Mutating a nanobody against a dTTP/UTP pyrophosphatase

The target was a dTTP/UTP pyrophosphatase from Lentisphaeria: MILASASPRRADLLHRAGFRFEVLPASVEELPAVPGTAPDVALRNAERKADFMAASHPESTVIGADTVVELDGMILGKPADPDDALRILMLLSGKRHNVLTGVCIRNASRNIRIIFTDCTGVWFRPFDIDTAKLYMSRVNVLDKAGAYGIQEQGDMLVERIDGLFSNIVGLPVERVAESLRLIGEEPEESPHTNEKESAHE

The starting nanobody, numbered sequentially rather than by an antibody scheme, was: EVQLVESGGGLVQPGGSLRLSCAASGFTDLGLYMSWVRQAPGKGLEWVSYISMFGGEINYADSVKGRFTISRDNSKNTLYLQMNSLRAEDTASYYCARSNDRSGDAAVWGQGTLVTVSS

Folding the sequences together gives this model.
């Protein structure tokens, strides 16, 4: 099984769910962030990543994923620099935004294609600029859509969520595992709290 | 999806200590908020404590403040309650709960572990 993503968070989620896989990142051109298109952008990018790796690995089950942060129809990408990160955090402060992950599961030799988008609503605390700057001093925000990661000091920013927590992390692993089970891809061991059995990247 | 399993309950004398554990099974994280809730025999549910993902928010019911300590280990998907200076009124079934906010609307509950404080 192949994870067509460089995200350590997606790899960790799949490992904690008990799966074994190779990480083979797909270098694909991502779609433009057109307002109002967030679900389609996330899904199409996930498909492009999965299709890229499935072409060279037709016997393997390949998982592609793409996560977007969306506020009122606008897609918020990775910050260009720290000033852009601060702007994004202050734009999100005190508001509800969506985190959407597109998923594509492919196995070309078995003619398998499973696609879906998962959405989690996220409410940010009404934090001030000093709190945002403090957060940015503790977290590398430049590699994160929306300038934040919930697993890195996320309780400084997030007041509540509606939907899957794993989706905010980077992969709706509960739904991915269900889809994998339906196509006969079972976890090697039961999901559990024993970290010694997890593989590191 | 997530299954929560409490352990560490038992019989203890007044003034004693117990450590409760709550292990998450499945592939879900402990999430944004974890809580302890208790139910004394023949009584309603009483909120005990909650902890946010990294402990930026920790709160206790007045009845346990200074005696109980909540903690979580996200790498082990485990929530803890250290109970010190136990009293007869702490006798209850103790449940862990996972929620998406601090309001206490738990999406997932454990089965409970019985704590009996008796001389």

All structures and binding outcomes here are computed predictions, with no experiments behind them.

The first mutant was G26L/Y33D/F54K. In the binder's CDR1, G26 grazed target R16, P191 and H192, and Y33 hydrogen-bonded to target R125. In CDR2, F54 lay against target Q151, Q153 and D155. The combination was predicted to be highly detrimental to binding, so the starting design remained the incumbent, the best so far. No reliable pose emerged. Swapping two interface rings for charges may have been costly, but the blame could not be divided.

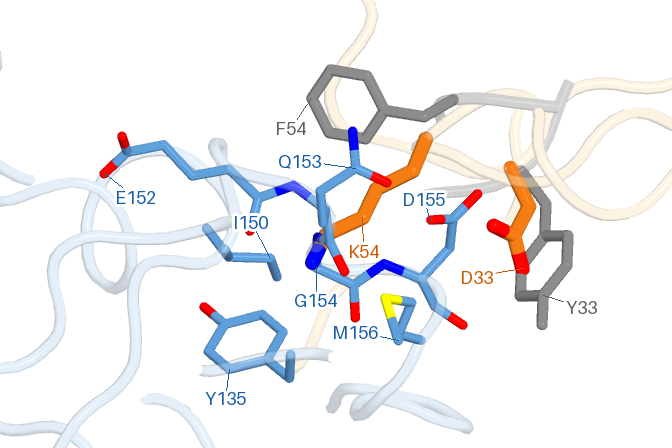
F54K and Y33D laid onto the earlier pose near target Q153 and D155, with old side chains gray, new ones orange and target residues blue. In every panel, a dashed line is a polar contact in that particular model; a bond that most other predictions lack is treated as absent in the text.

Next came G56R, at a CDR2 glycine whose backbone hydrogen-bonded to target D155. This variant was predicted to bind better and became the incumbent. The arginine kept that bond and rested against target D155 and M156, while binder M53 also gained contact with D155. A long, positive side chain beside an acid probably offered enough to outweigh the nearby like charge of target R125.

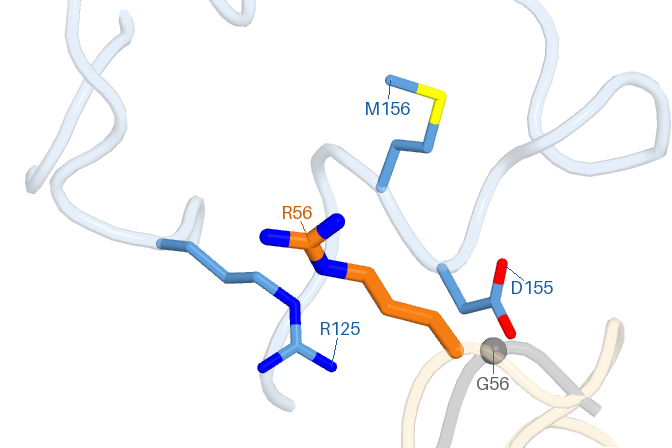
G56R with target R125, D155 and M156.

G26Y/M53Y changed the glycine near target R16 and H192, along with a CDR2 methionine that touched target Q151, D155 and F165. Following these mutations, the binder was expected to hold the target far less tightly. It had no dependable pose, and either new ring could have been responsible.

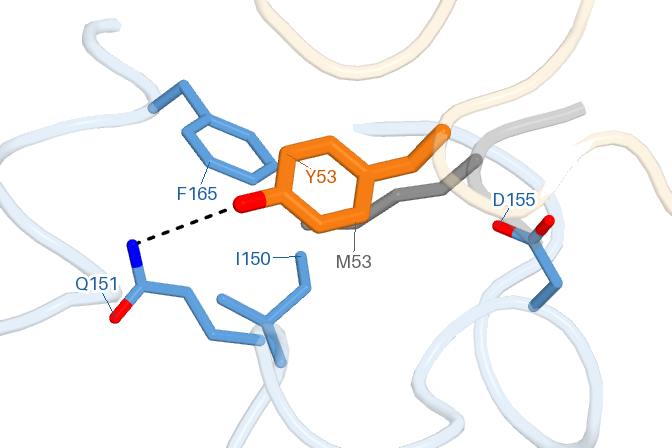
M53Y with target Q151, D155 and F165.

G26Y was then tried alone, at a position that had only skimmed the target. It left predicted binding about as it was, and was not kept. The tyrosine leaned on target R16, A17 and P191, but binder R102 lost its salt bridge to target E159. Gain and loss may have cancelled.

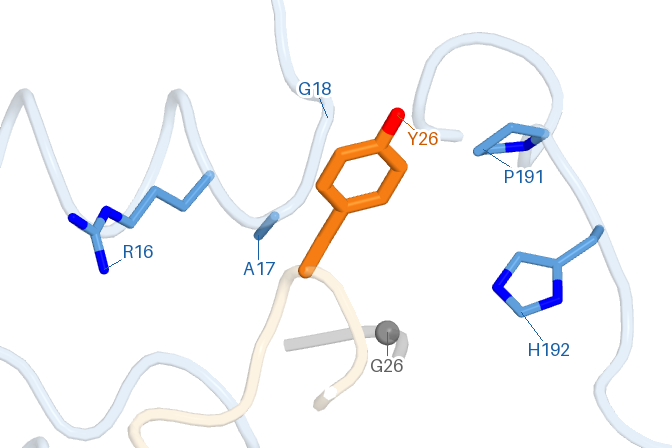
G26Y with target R16, A17 and P191.

M53Y also had a turn alone, replacing the side chain among target Q151, D155 and F165. Its modelled grip was far looser than the incumbent's, with no trustworthy pose. This mutation was therefore enough to explain the pair's result. With the rest of the binder as it stood, a rigid ring apparently could not settle where flexible methionine had.

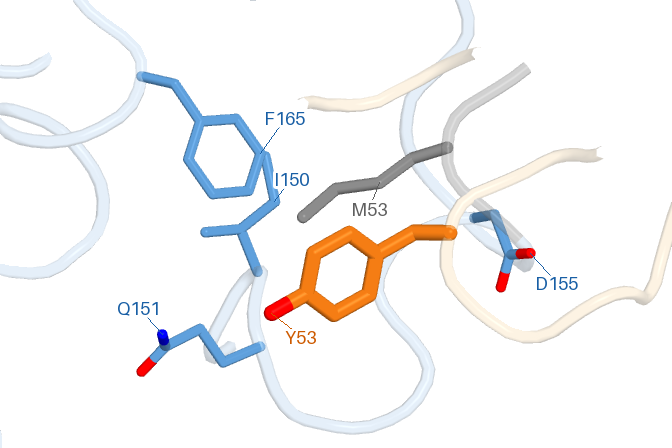
M53Y among target I150, Q151, D155 and F165.

G26Y/D29F/M53Y combined both tyrosines with a change at CDR1's D29, which in the incumbent touched target F165. The trio was predicted to harm binding greatly. The pose shifted: Y26 met target L13 and R16, but F29 found no lasting partner and Y53 only brushed target Q151 and D155. Binder Y33 also lost a hydrogen bond to the target E159 backbone. The new position seemed to give up more than it gained.

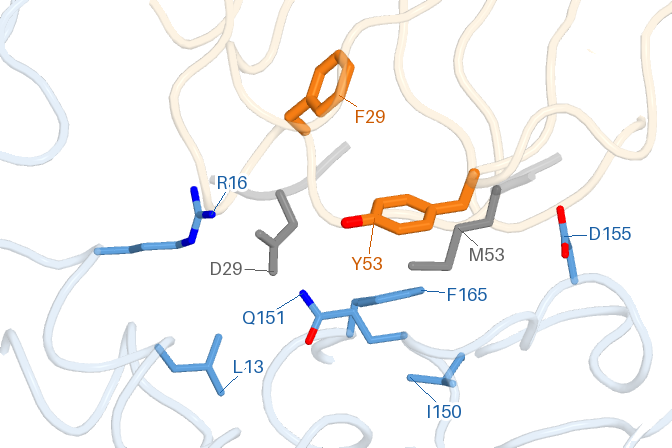
M53Y and D29F with target L13, R16, Q151, D155 and F165.

G26Y/Y33F/M53Y instead paired the two tyrosines with removal of the hydroxyl from Y33, a residue hydrogen-bonded to target R125 and the E159 backbone. The computed interface was much worse, and the binder could not be placed with confidence. Y33F did not make up for M53Y in this setting.

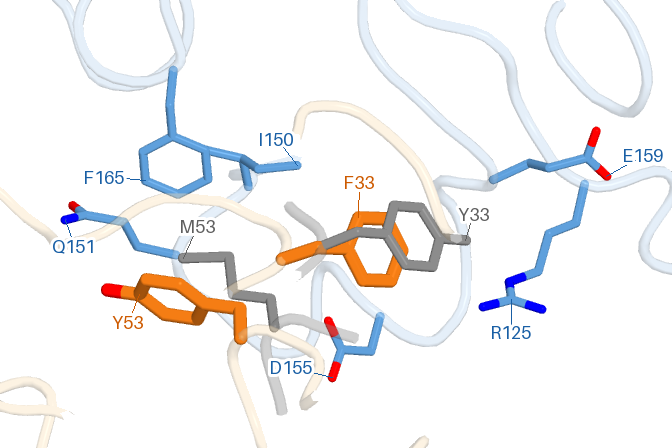
M53Y and Y33F with target R125, Q151, D155, E159 and F165.

G26N/D29Y/R56E altered the lightly engaged glycine, the aspartate against target F165, and the arginine against target D155 and M156. The mutant was expected to bind far less tightly. N26 only grazed target R16, although Y29 hydrogen-bonded to target D12 and R16 and touched L13 and F165. E56 kept its backbone bond to D155 but lost M156. Placing an acid beside an acid was a plausible cost, though it was not tested separately.

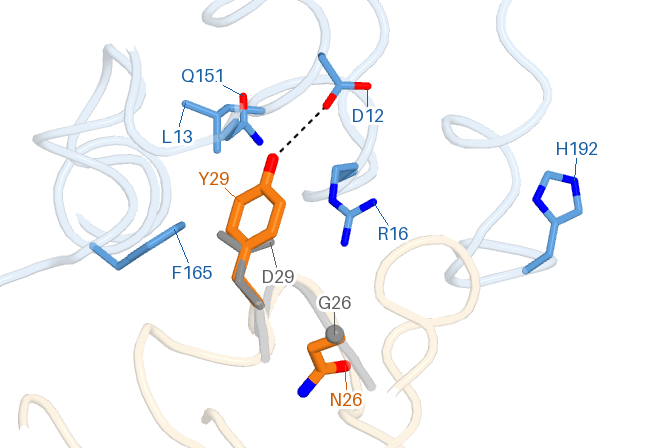
D29Y and G26N with target D12, L13, R16 and F165.

G26T/D101E/R102V took the changes from position 26 into CDR3, where D101 lay against target R160, and R102 formed a salt bridge with target E159 while sitting near R125. These mutations weakened predicted binding. E101 gained a salt bridge to R160, but V102 made no stable contact and T26 just skimmed target R16. The new charge pair may not have repaid the loss of the old one.

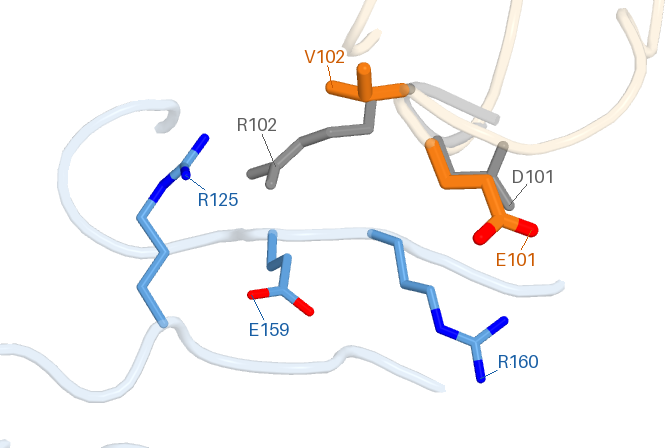
D101E and R102V with target R125, E159 and R160.

S52G/F54K/R102E removed a CDR2 serine hydrogen-bonded to target D155, the ring against target Q151, Q153 and D155, and the arginine paired with target E159. The predicted grip was much looser, and no credible pose was found. A missing hydroxyl, a missing ring and a reversed charge near E159 could each have contributed.

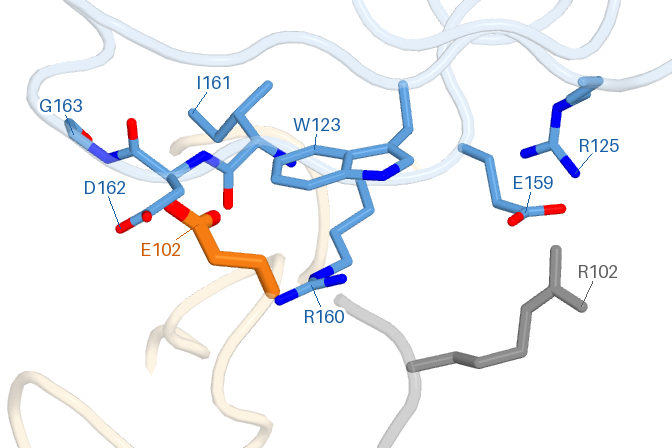
R102E laid onto the earlier pose near target R125, E159 and R160.

D29F by itself replaced the aspartate touching target F165. It was predicted to be very detrimental, leaving the binder without a reliable pose. An aromatic neighbour on the target was evidently not enough to make phenylalanine suit this version of CDR1.

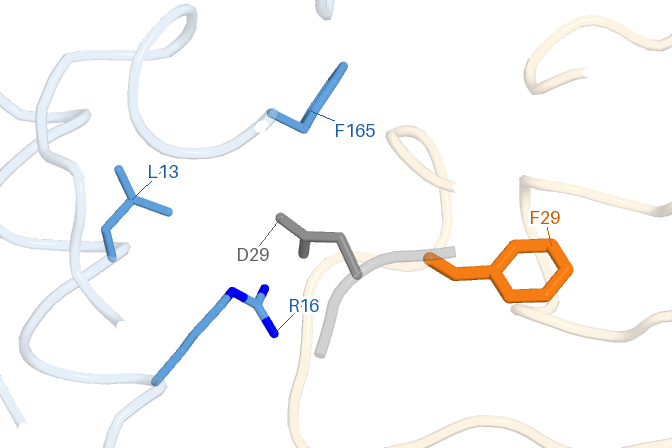
D29F with target L13, R16 and F165.

G26Y/D29F/A106G changed the glycine near target R16, the aspartate at target F165, and a CDR3 alanine with no consistent target contact. This variant was modelled to bind better and became the incumbent, adding all three mutations to G56R. Y26 lay against target R16 and hydrogen-bonded to Q151, while F29 and G106 had no stable partners. Binder F27 traded target E174 for L13 and R16, binder L30 reached F165, and R56 was no longer close to target R125.

Since G26Y alone had been neutral and D29F alone harmful, the gain seemed to depend on the combination, perhaps through a rearranged CDR1. The contacts did not explain what A106G contributed.

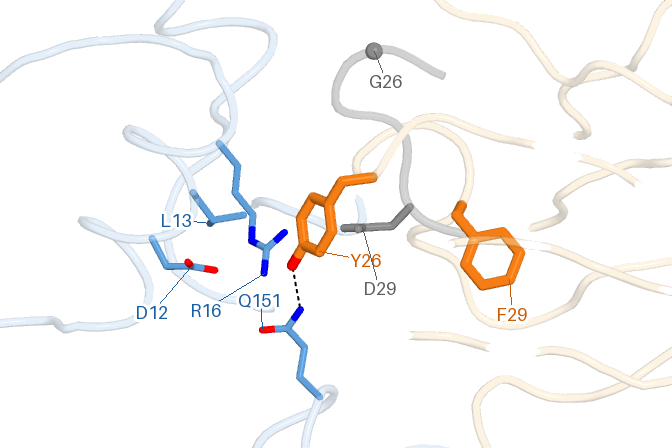
G26Y and D29F near target L13, R16 and Q151, with the old binder laid onto the new pose.

Y26H/L32F changed that tyrosine at target R16 and Q151, plus a CDR1 leucine nestled among target V158, R160, I161 and F165. The binder was expected to hold on far less tightly, and had no convincing pose. Phenylalanine may have crowded the leucine's site, or histidine may have been a poor substitute for tyrosine.

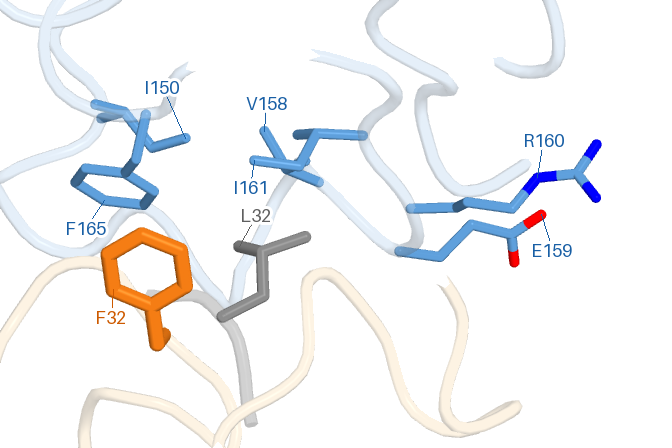
L32F laid onto the earlier pose among target V158, R160, I161 and F165.

M53Y was then applied to this incumbent, where the methionine still touched target Q151, D155 and F165. It greatly weakened predicted binding. Y53 retained only F165. Binder Y26 gained target L13 but lost its bond to Q151, and F27 moved from L13 and R16 back to E174. The ring appeared to disturb the CDR1 contacts without adding any of its own.

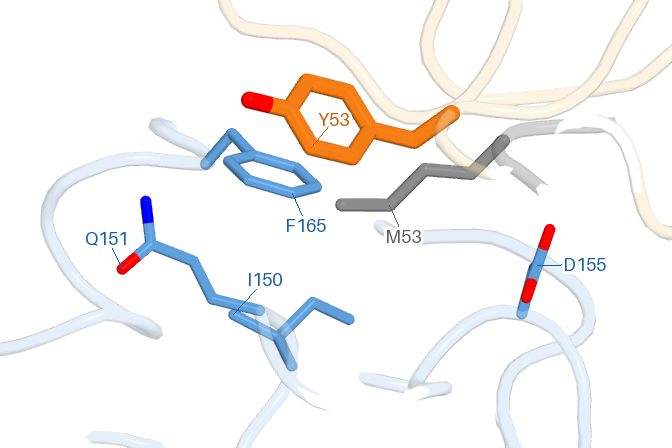
M53Y with target I150, Q151, D155 and F165.

L32F/F54Y/R56K made three conservative swaps, at the leucine beside target I161 and F165, the ring on target Q151, Q153 and D155, and the arginine on target D155 and M156. The modelled grip was far looser, with no dependable pose. L32F had now appeared in two such mutants, which made it a suspect without isolating it.

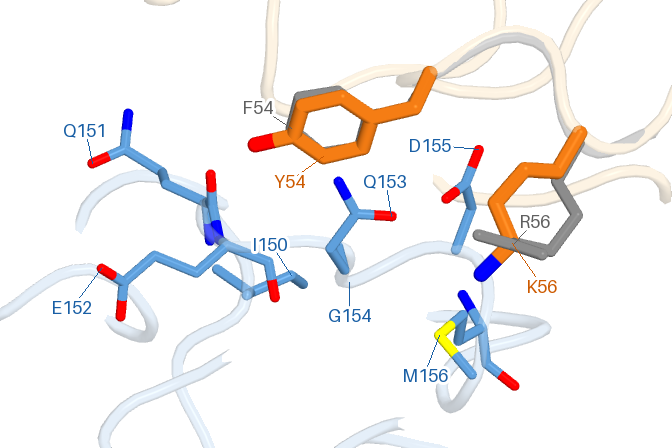
F54Y and R56K laid onto the earlier pose near target Q151, Q153, D155 and M156.

F54H/G55L/E57N concentrated on CDR2. F54 and G55 both made backbone hydrogen bonds to target D155, and E57 formed a salt bridge with target R125. The set was predicted to be strongly detrimental. H54 touched only target Q151, L55 had no lasting contact, and N57 merely brushed D155. Binder Y26 also lost its bond to Q151. Losing both backbone bonds and the salt bridge probably unseated the loop.

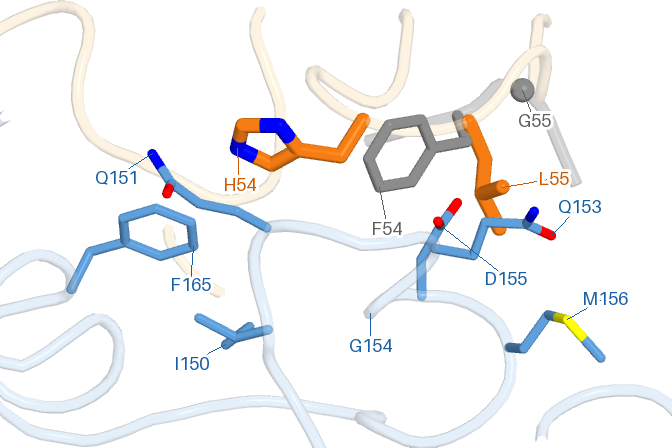
F54H and G55L with target Q151, Q153 and D155.

Y33F/M53Y changed the tyrosine hydrogen-bonded to target R125 and the methionine among target Q151, D155 and F165. The computed interface bound better, and this mutant became the incumbent. The pose shifted so that Y53 hydrogen-bonded to target R16 while lying against F165, and F33 only skimmed E159. Binder Y26 exchanged its bond to Q151 for one to the L13 backbone and reached A17, while F27 traded L13 and R16 for E174.

M53Y alone had been harmful on the same background, so Y33F made the difference, perhaps by releasing the tie to R125 and letting the binder move. Yet the pair had fared badly with G26Y earlier, suggesting that it also needed D29F, A106G or both.

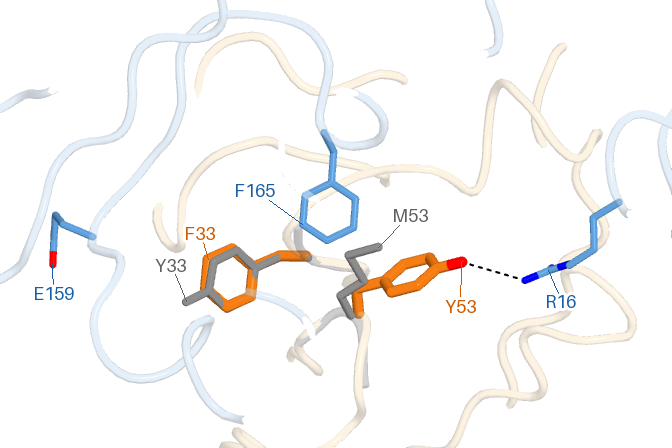
M53Y and Y33F with target R16, E159 and F165, the old binder laid onto the new pose.

The best design overall thus carried G26Y/D29F/Y33F/M53Y/G56R/A106G. It had a confidently modelled interface and was predicted to bind far better than the start.

Its sequence was: EVQLVESGGGLVQPGGSLRLSCAASYFTFLGLFMSWVRQAPGKGLEWVSYISYFGREINYADSVKGRFTISRDNSKNTLYLQMNSLRAEDTASYYCARSNDRSGDGAVWGQGTLVTVSS

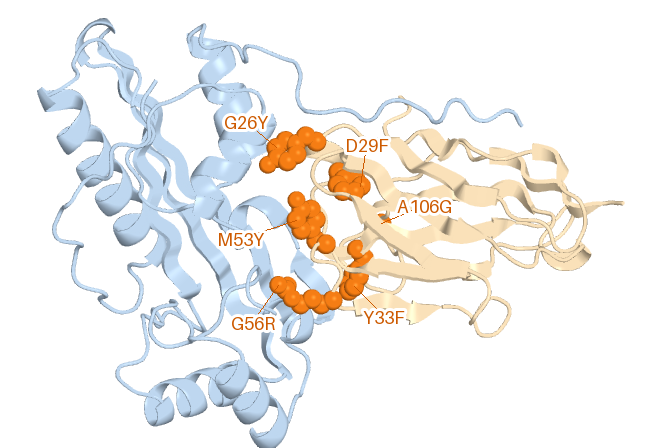
The whole final complex, with the target pale blue, the binder pale orange and side chains that differ from the start as orange spheres.

The predictions favored aromatic cover on the target's helices, with binder Y26 against L13, R16 and A17, and binder F27 against A17, V173, E174 and A177. Target R16 took hydrogen bonds from binder Y53, N77 and the N74 backbone. Target F165 was met by Y53 and L32, the leucine also fitting against R160 and I161.

Around target D155, they favored a hydrogen-bonding serine at binder position 52, phenylalanine at 54 against target I150 and Q151, and arginine at 56, which ended in a salt bridge to D155. Complementary charges also paired binder E57 with target R125 and binder R102 with target E159, while binder N100 bonded backbone to backbone with target I161.

The predictions disfavored mutants that enlarged L32, replaced F54, put an acid at 56 or removed R102, although those changes were only seen in combinations. They also argued against adding rings at 29 or 53 in isolation, since both appeared in improved designs only alongside other mutations.